Side-chain swaps in a minibinder against a DUF488 protein

The starting design was an 80-residue helical minibinder that lay with its first and third helices against a DUF488 domain-containing protein from Ferrimicrobium sp. All structures, and all judgements of whether a swap strengthened, weakened or preserved binding, were computed rather than measured.

Target sequence: MTESADELTIAANLSVQRVYAASSLRPGYRVLVDRLWPRGISKETSSWDCWEKELAPSTPLRRWYHHDPERFDTFREQYQRELLLPERQTALNDLAAHAGSQRALILLTATRDLARSAALVLAYTLAPLVSSEQDERG

Starting binder: SDEETVRAMGMAHDDMMYDILDQPTLEAKLRGLTRVERRLKRMIRNSGGLSPSIVQLLRKALQSVQFHMGEVRKAMRAAQ

Modelled complex:
């Protein structure tokens, strides 16, 4: 089990990583999940395979949260509710399909505190979908 | 400190960007992005006396705004 300020492992094939990390380059499908393009990274130097900006929290929710640790539990619940919308569910299922025994799904964010990030909440939402696809044999 | 100032300025800029990108039409998004681009360019031109880290933040923010302007323009062309 590996945990650092720049990476959190959620499952064997699912993790969250900061875009600015000098990362270990695990094999995987890398998805930027922030609404905003990270400052200081050009399109030519970006390391992600896809940008899923539509999965990010709504602006009112993000503004209300404003990275306040005391608000994280409520933020998580509200963001999980936003993810139940049909368009979001389609995108979540498409993302989960990239995770498998041979390839990890790696969510990328510019957020400094990964433990209280929208990307972490998104990863927890994806975890049952990734596990279900791996365990469907049976 | 400079690090704290840069962080606060970056957060304020991002808040404004979220509001702009939520505008209901591509035209409104582009108008807002254009206003921010002009402000950033002016701040960079008038940056004498600002620390290098603040100027670097302004330049990085401008790059991100211009990227978003390109994305909006591309979406506008696809909608025609």
């Amino acid at each position: 089990m590996t945990e650092s300020a720049d990476e959190l492992t959620i499952a064997a094939n699912l993790s969250v990583q900061r875009v600015y990390a000098a990362s270990s380059l695990r094999p995987g499908y890398r998805v930027l999940v922030d609404r905003l393009w990270p400052r200081g990274i050009s399109k030519e130097t970006s390391s992600w395979d896809c940008w899923e900006k539509e999965l990010a929290p709504s602006t009112p929710l993000r503004r209300w949260y404003h990275h306040d640790p005391e608000r994280f539990d409520t933020f998580r619940e509200q963001y999980q509710r936003e993810l139940l919308l049909p368009e979001r569910q389609t995108a979540l299922n498409d993302l989960a399909a990239h995770a498998g025994s041979q390839r990890a799904l790696i969510l990328l964010t510019a957020t400094r505190d990964l433990a209280r990030s929208a990307a972490l909440v998104l990863a927890y939402t994806l975890a049952p979908l990734v596990s279900s696809e791996q365990d469907e044999r049976g | 400190s400079d690090e704290e100032t840069v962080r606060a300025m970056g957060m304020a800029h991002d808040d404004m960007m979220y509001d702009i990108l939520d505008q209901p039409t591509l035209e409104a998004k582009l108008r807002g992005l254009t206003r921010v681009e002009r402000r950033l360019k002016r701040m960079i031109r008038n940056s004498g006396g600002l620390s290098p880290s603040i100027v670097q933040l302004l330049r990085k923010a401008l790059q991100s705004v211009q990227f978003h302007m390109g994305e909006v323009r591309k979406a506008m062309r696809a909608a025609q």

Binder helix 1 faced an arginine-rich surface, pairing D14, D15, D19 and D22 with target R39, R62, R63 and R35, respectively, with its Y18 in their midst. Helix 3 followed the target loop from W37 to G40, and its F67 and H68 rested against target W37 and W51. Each round began from the best design so far, called the parent sequence.

Round 1. The binder swaps were D15→F and Q63→H. D15 had formed a salt bridge with target R62, while Q63 had only grazed target G40, I41 and S42. When evaluated, the pair hurt predicted binding badly. No reliable pose emerged. A phenyl ring cannot replace a carboxylate's charge, which was a plausible cause, although the two swaps were not separated.

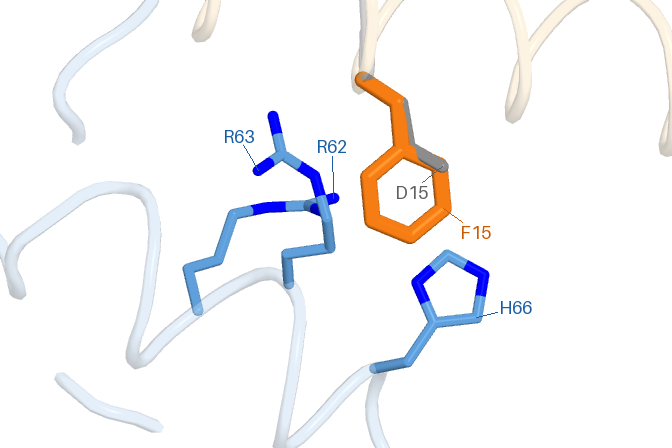
Binder D15→F laid onto the parent pose, with the old side chain gray, the new one orange, and target R62, R63 and H66 blue. These views use one predicted model apiece and draw its polar contacts as dashes; only those that persist from model to model count as bonds in the text.

Round 2. D22→Q was combined with A61→Y. Binder D22 had made a salt bridge to target R35 and a hydrogen bond to target T59, and A61 had just reached target R39. The variant gave a large loss in predicted affinity and could not be placed with confidence. Either neutralizing the acid or forcing a ring into alanine's small space could have been responsible.

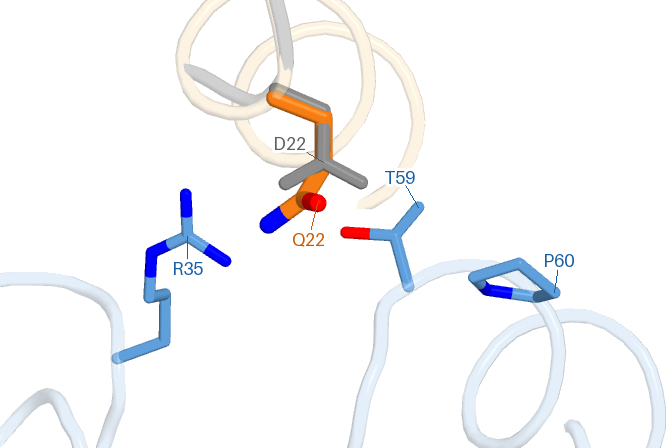
Binder D22→Q laid onto the parent pose, beside target R35, T59 and P60.

Round 3. R7→Q and D15→S changed a binder arginine that sat near the like charge of target R112, and the aspartate paired with target R62. Under these swaps, modelled binding was worse. Q7 hydrogen-bonded to target R112 and the backbone of S15 to target R63, but the salt bridge was gone and binder M11 no longer leaned on target H66. Those losses probably outweighed any relief from repulsion.

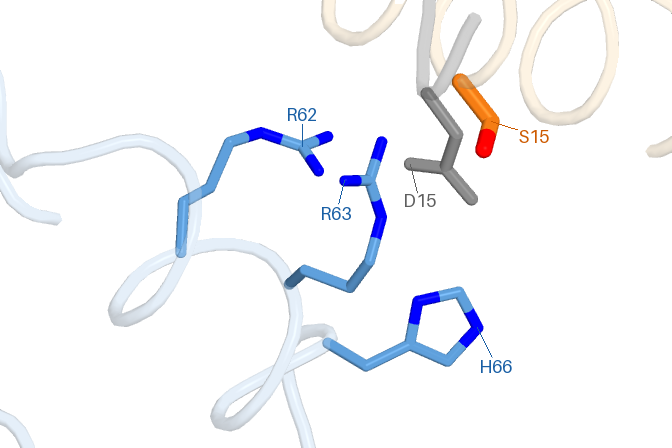
Binder D15→S with target R62, R63 and H66.

Round 4. Y18→W came with S51→T. Binder Y18 had lain against target R35, L36, T59 and R62, whereas S51, in a binder loop, had no lasting target contact. In predicted binding, the variant was improved, and it became the parent sequence. W18 kept the tyrosine's partners and added target P57, while T51 stayed out of the interface. The broader indole probably covered this patch more fully, though it was not tested alone.

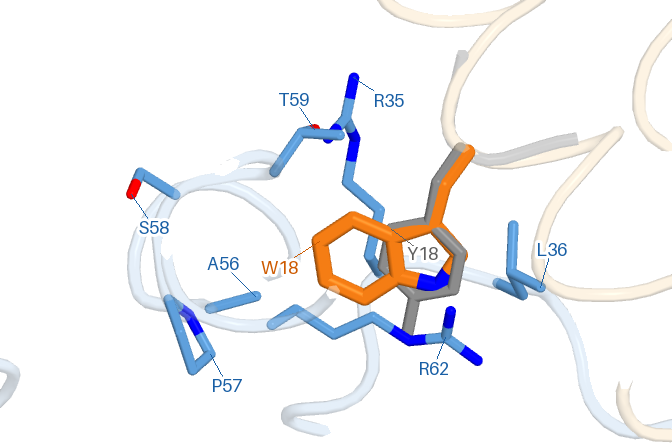
Binder Y18→W among target R35, L36, P57, T59 and R62.

Round 5. D14→L and L21→Y both fell in binder helix 1. D14 had touched target L36 and paired with target R39, and the backbone of L21 had hydrogen-bonded to target R35. With these swaps, computed binding came out far weaker than for the parent sequence. There was no trustworthy pose to inspect, but the missing charge at 14 and the added bulk at 21 were both reasonable suspects.

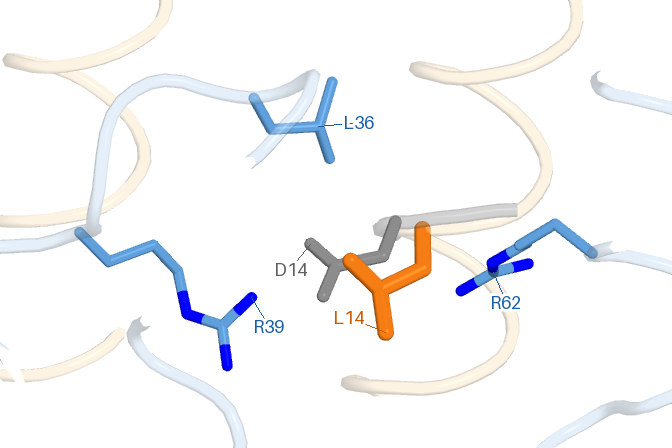
Binder D14→L superimposed on the parent pose, near target L36, R39 and R62.

Round 6. The single swap F67→S replaced a ring on binder helix 3 that had contacted target W37, K43 and W51. Predicted affinity rose relative to the parent sequence, and the swap was carried forward. S67 retained only target W37, but binder S64 now touched that tryptophan too, and binder Q63 met target S42 and hydrogen-bonded to the backbone of target I41. Removing the ring may have let the helix settle more closely along the loop.

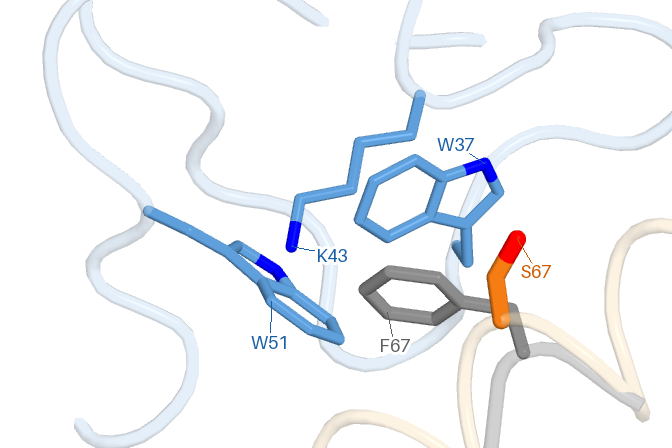
Binder F67→S with target W37, K43 and W51.

Round 7. M16→A shortened a residue of binder helix 1 that had no persistent contact with the target. On evaluation, it neither helped nor hurt predicted binding, and the parent sequence was kept. The alanine made no steady contact either, suggesting that this side chain mattered little to the interface.

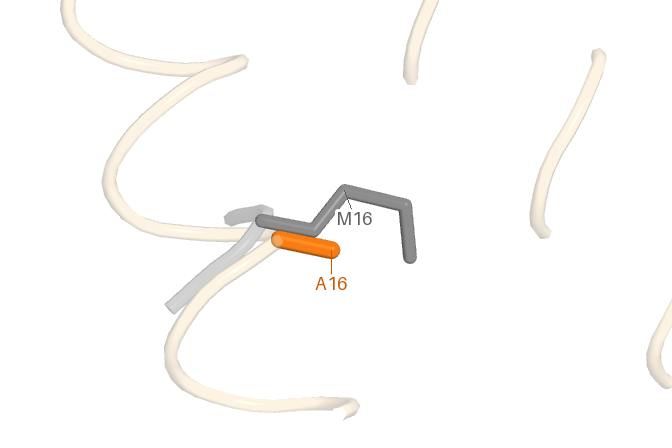
Binder M16→A, with no target residue near enough to be drawn.

Round 8. W18→L and D19→L altered neighbouring binder residues. W18 had covered target R35, L36, T59 and R62, and D19 had formed a salt bridge with target R63. The result was a steep loss of predicted affinity, with no dependable pose. Leucine offers neither a wide, flat face nor a negative charge, both of which suit arginines, so either swap might have done the damage.

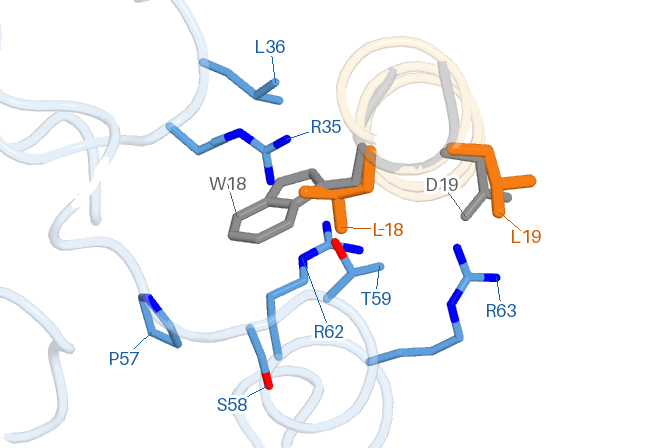
Binder W18→L and D19→L laid onto the parent pose, with target R35, L36, T59, R62 and R63.

Round 9. M11→K replaced the methionine on binder helix 1 that had rested on target H66. Under this swap alone, binding was predicted to be far worse, and the binder's placement became uncertain. A likely reading was that an extra positive charge was unwelcome on a helix facing so many target arginines.

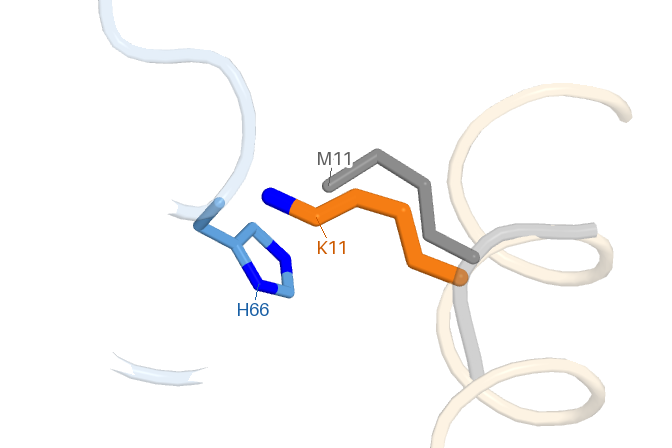
Binder M11→K superimposed on the parent pose, next to target H66.

Round 10. A61→S and S67→T each slightly enlarged a side chain on binder helix 3. A61 had brushed target R39, and S67 had touched target W37. In modelled binding, this variant was improved, and both swaps entered the parent sequence. S61 hydrogen-bonded to target R39, T67 contacted target W37 and K43, and binder E71 gained a salt bridge to that lysine. In exchange, binder Q63 lost its packing against target S42, as did binder S64 against target W37 and R39. The new polar contacts apparently more than compensated, though neither swap could be credited separately.

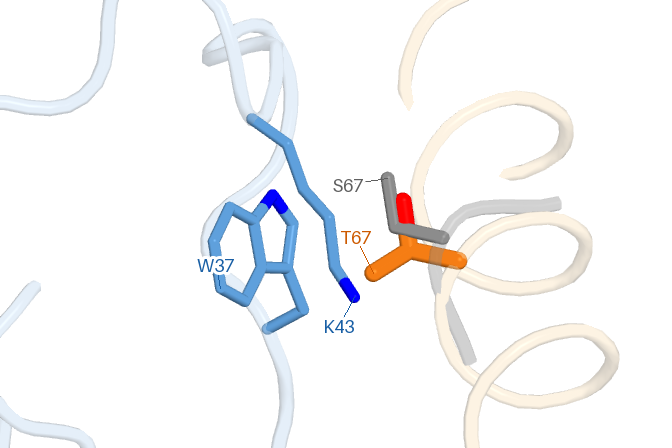
Binder S67→T with target W37 and K43.

Round 11. H68→N changed a histidine on binder helix 3 that had nestled against target L36 and W51 and hydrogen-bonded to the backbone of target W37. With asparagine, predicted binding came out much weaker than for the parent sequence. N68 only skimmed target W37 and W51. An amide can sometimes mimic histidine's hydrogen bonding, but here it seemed too short to reach the backbone and too small to replace the ring's packing.

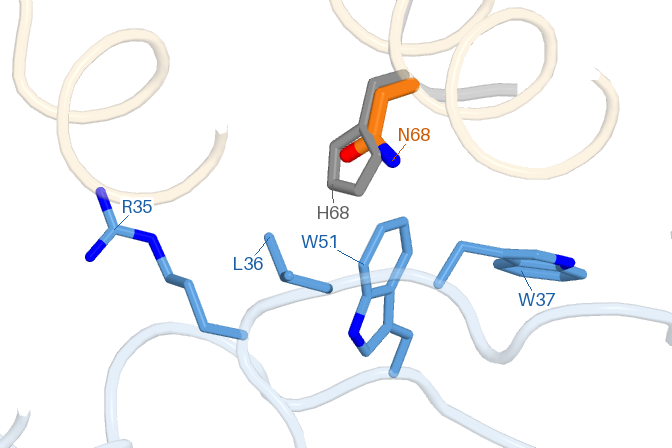
Binder H68→N among target R35, L36, W37 and W51.

Round 12. D14→V and D15→P replaced adjacent binder aspartates. D14 had engaged target L36 and R39. D15 had paired with target R62 and hydrogen-bonded to target H66 and, through its own backbone, to target R63. Computed affinity fell sharply relative to the parent sequence, and no convincing pose was found. Besides removing both charges, the swaps probably strained helix 1, since valine is a poor helix former and proline lacks the backbone NH that a helix uses.

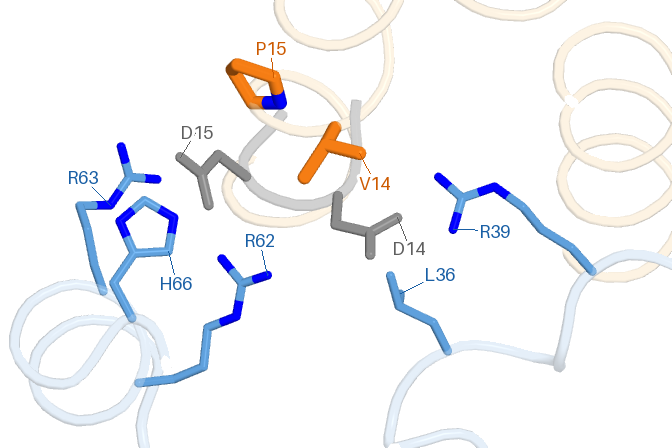
Binder D14→V and D15→P laid onto the parent pose, with target L36, R39, R62, R63 and H66.

Round 13. D15→S was now made by itself, at the binder aspartate that held target R62, R63 and H66. Evaluated alone, it hurt predicted binding severely and left the pose unresolved. This pointed to a need for the carboxylate, which a short, neutral hydroxyl could not meet. The penalty had been milder in round 3, but that variant had a different parent sequence and also carried R7→Q, so the cause of the difference remained open.

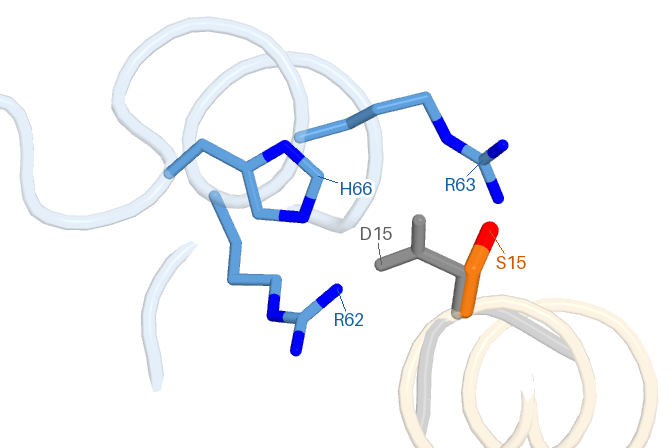
Binder D15→S superimposed on the parent pose, near target R62, R63 and H66.

Round 14. S61→Y was paired with H68→D. Binder S61 had hydrogen-bonded to target R39, and H68 had engaged target L36, W37 and W51. The variant showed a large loss in expected affinity and had no well-defined placement. Losing the histidine may have been enough, given round 11. Tyrosine at 61 had now appeared in two poorly performing variants, but never on its own.

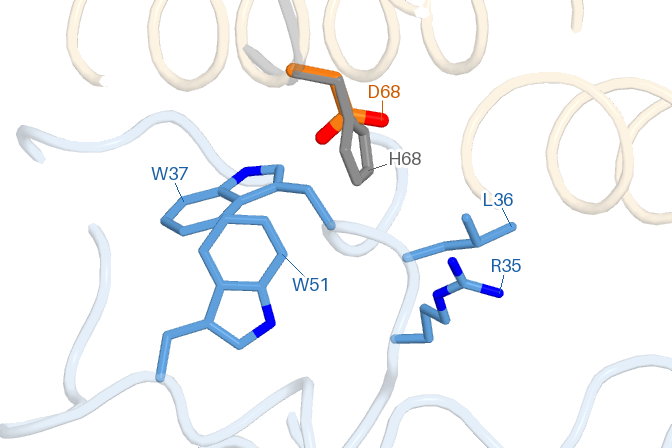
Binder H68→D laid onto the parent pose, among target R35, L36, W37 and W51.

Round 15. L21→A trimmed the leucine on binder helix 1 whose backbone had hydrogen-bonded to target R35. Under this swap, modelled binding was far worse. A21 still lay against that arginine, but without the hydrogen bond. Because alanine has the same backbone groups, the contacts did not fully explain so large a drop; perhaps the leucine side chain had helped hold the local geometry.

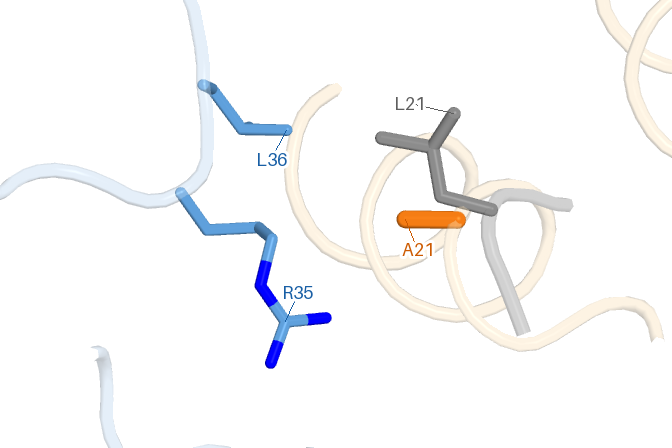
Binder L21→A with target R35 and L36.

Round 16. Q63→L replaced a glutamine on binder helix 3 that had touched target G40 and hydrogen-bonded to its backbone. In predicted binding, the variant was essentially unchanged, and it was not adopted. L63 spread across target G40, I41 and S42, binder K60 gained a backbone-to-backbone hydrogen bond with target G40, and binder S64 again packed against target W37. Binder D15 lost its backbone bond to target R63. The gains and losses appeared to cancel.

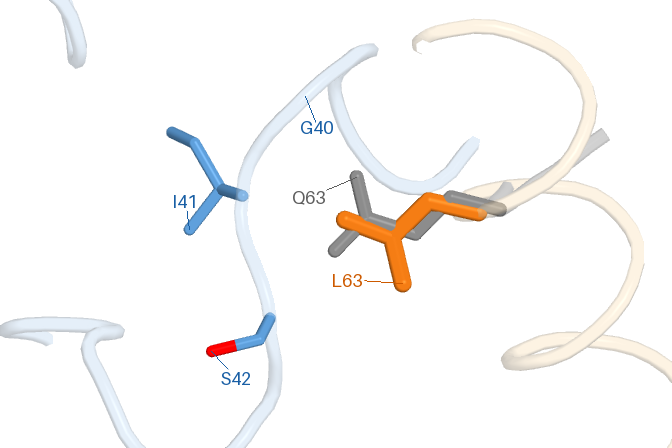
Binder Q63→L beside target G40, I41 and S42.

Round 17. M11→S was tried together with Q63→L. In the parent sequence, M11 had rested on target H66 and Q63 had bonded to target G40. With both swaps, computed binding came out about equal to that of the parent sequence, which stayed in place. S11 scarcely reached target H66, and the contact changes of round 16 recurred. Binder D22 also packed against target T59, while binder W18 let go of target P57. The methionine's packing thus looked dispensable, suggesting that the trouble in round 9 had been the lysine itself.

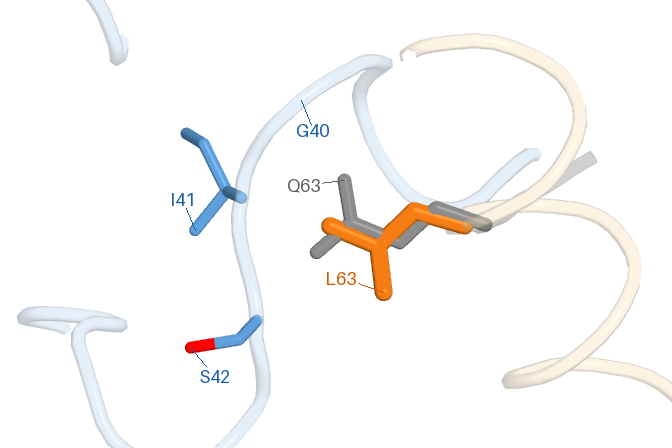
Binder Q63→L in the double variant, with target G40, I41 and S42.

Round 18. D15→Y and Q63→M changed the binder aspartate that engaged target R62, R63 and H66, and the glutamine that met target G40. Predicted affinity fell far below that of the parent sequence. The binder took up a different pose, with Y15 against target P60 and W64 and M63 making no consistent contact. Since position 63 had tolerated leucine and every variant lacking D15 had fared worse, losing the aspartate was the likelier cause.

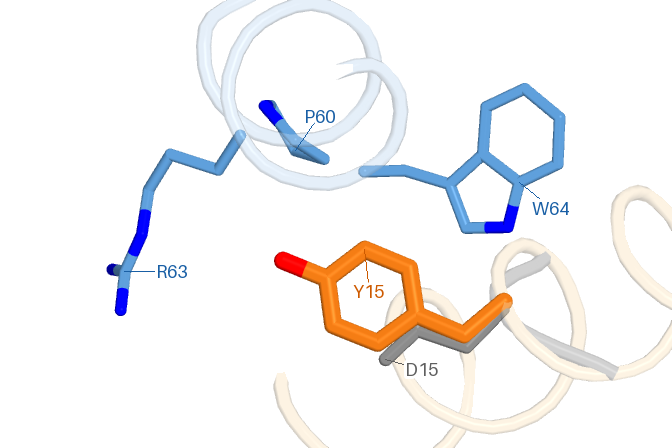
Binder D15→Y, with the old binder laid onto the new pose, near target P60, R63 and W64.

Round 19. R7→P and L21→I lay toward opposite ends of binder helix 1. R7 had sat close to the positive charge of target R112, and the backbone of L21 had bonded to target R35. When evaluated, the pair greatly hurt predicted binding, and no pose could be trusted. Proline may have disrupted the helix, or the β-branched isoleucine may have disturbed a position already sensitive to alanine.

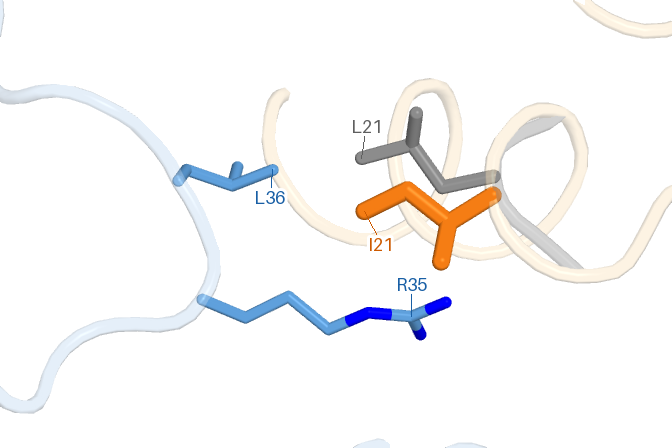
Binder L21→I superimposed on the parent pose, beside target R35 and L36.

The best design overall was the one from round 10, which differed from the start by Y18→W, S51→T, A61→S and F67→T, the last by way of serine. Its predicted binding was far better than that of the starting design, and its interface was modelled with confidence.

Final binder: SDEETVRAMGMAHDDMMWDILDQPTLEAKLRGLTRVERRLKRMIRNSGGLTPSIVQLLRKSLQSVQTHMGEVRKAMRAAQ

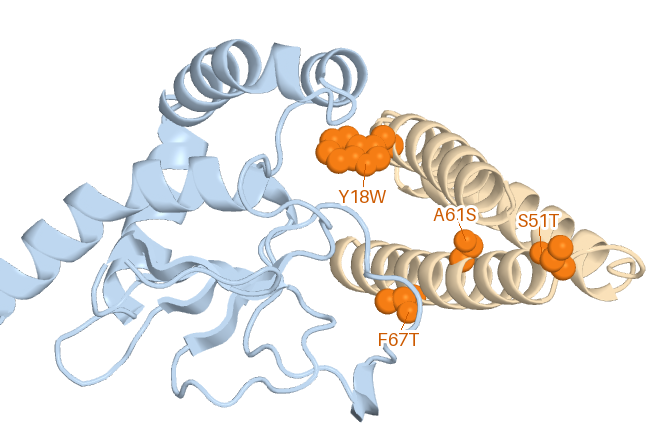
The final complex, with the target pale blue, the binder pale orange, and side chains that differ from the start as orange spheres.

Taken together, the predictions favored an acidic helix 1, with binder D14, D15, D19 and D22 answering target R39, R62, R63 and R35. The case was firmest for D15, because the other acids were changed only in double swaps. In the middle of that face, the predictions favored a large aromatic at binder position 18, apparently tryptophan over tyrosine, along with leucine at 21.

On helix 3, they favored histidine at 68, which reached the backbone of target W37 while packing against target L36 and W51. Small hydroxyl-bearing residues suited the stretch along the target loop: serine or threonine over phenylalanine at binder position 67, and probably serine at 61. Binder E71 supplied a further acid opposite target K43, though it was never varied. Binder positions 16 and 63 had some latitude, and 11 accepted serine alongside L63.

By these predictions, the things to avoid were removing the helix 1 acids, placing lysine at binder position 11, and shrinking binder L21 or H68. Proline within helix 1 and tyrosine at 61 also looked unwise, although that evidence came only from paired swaps.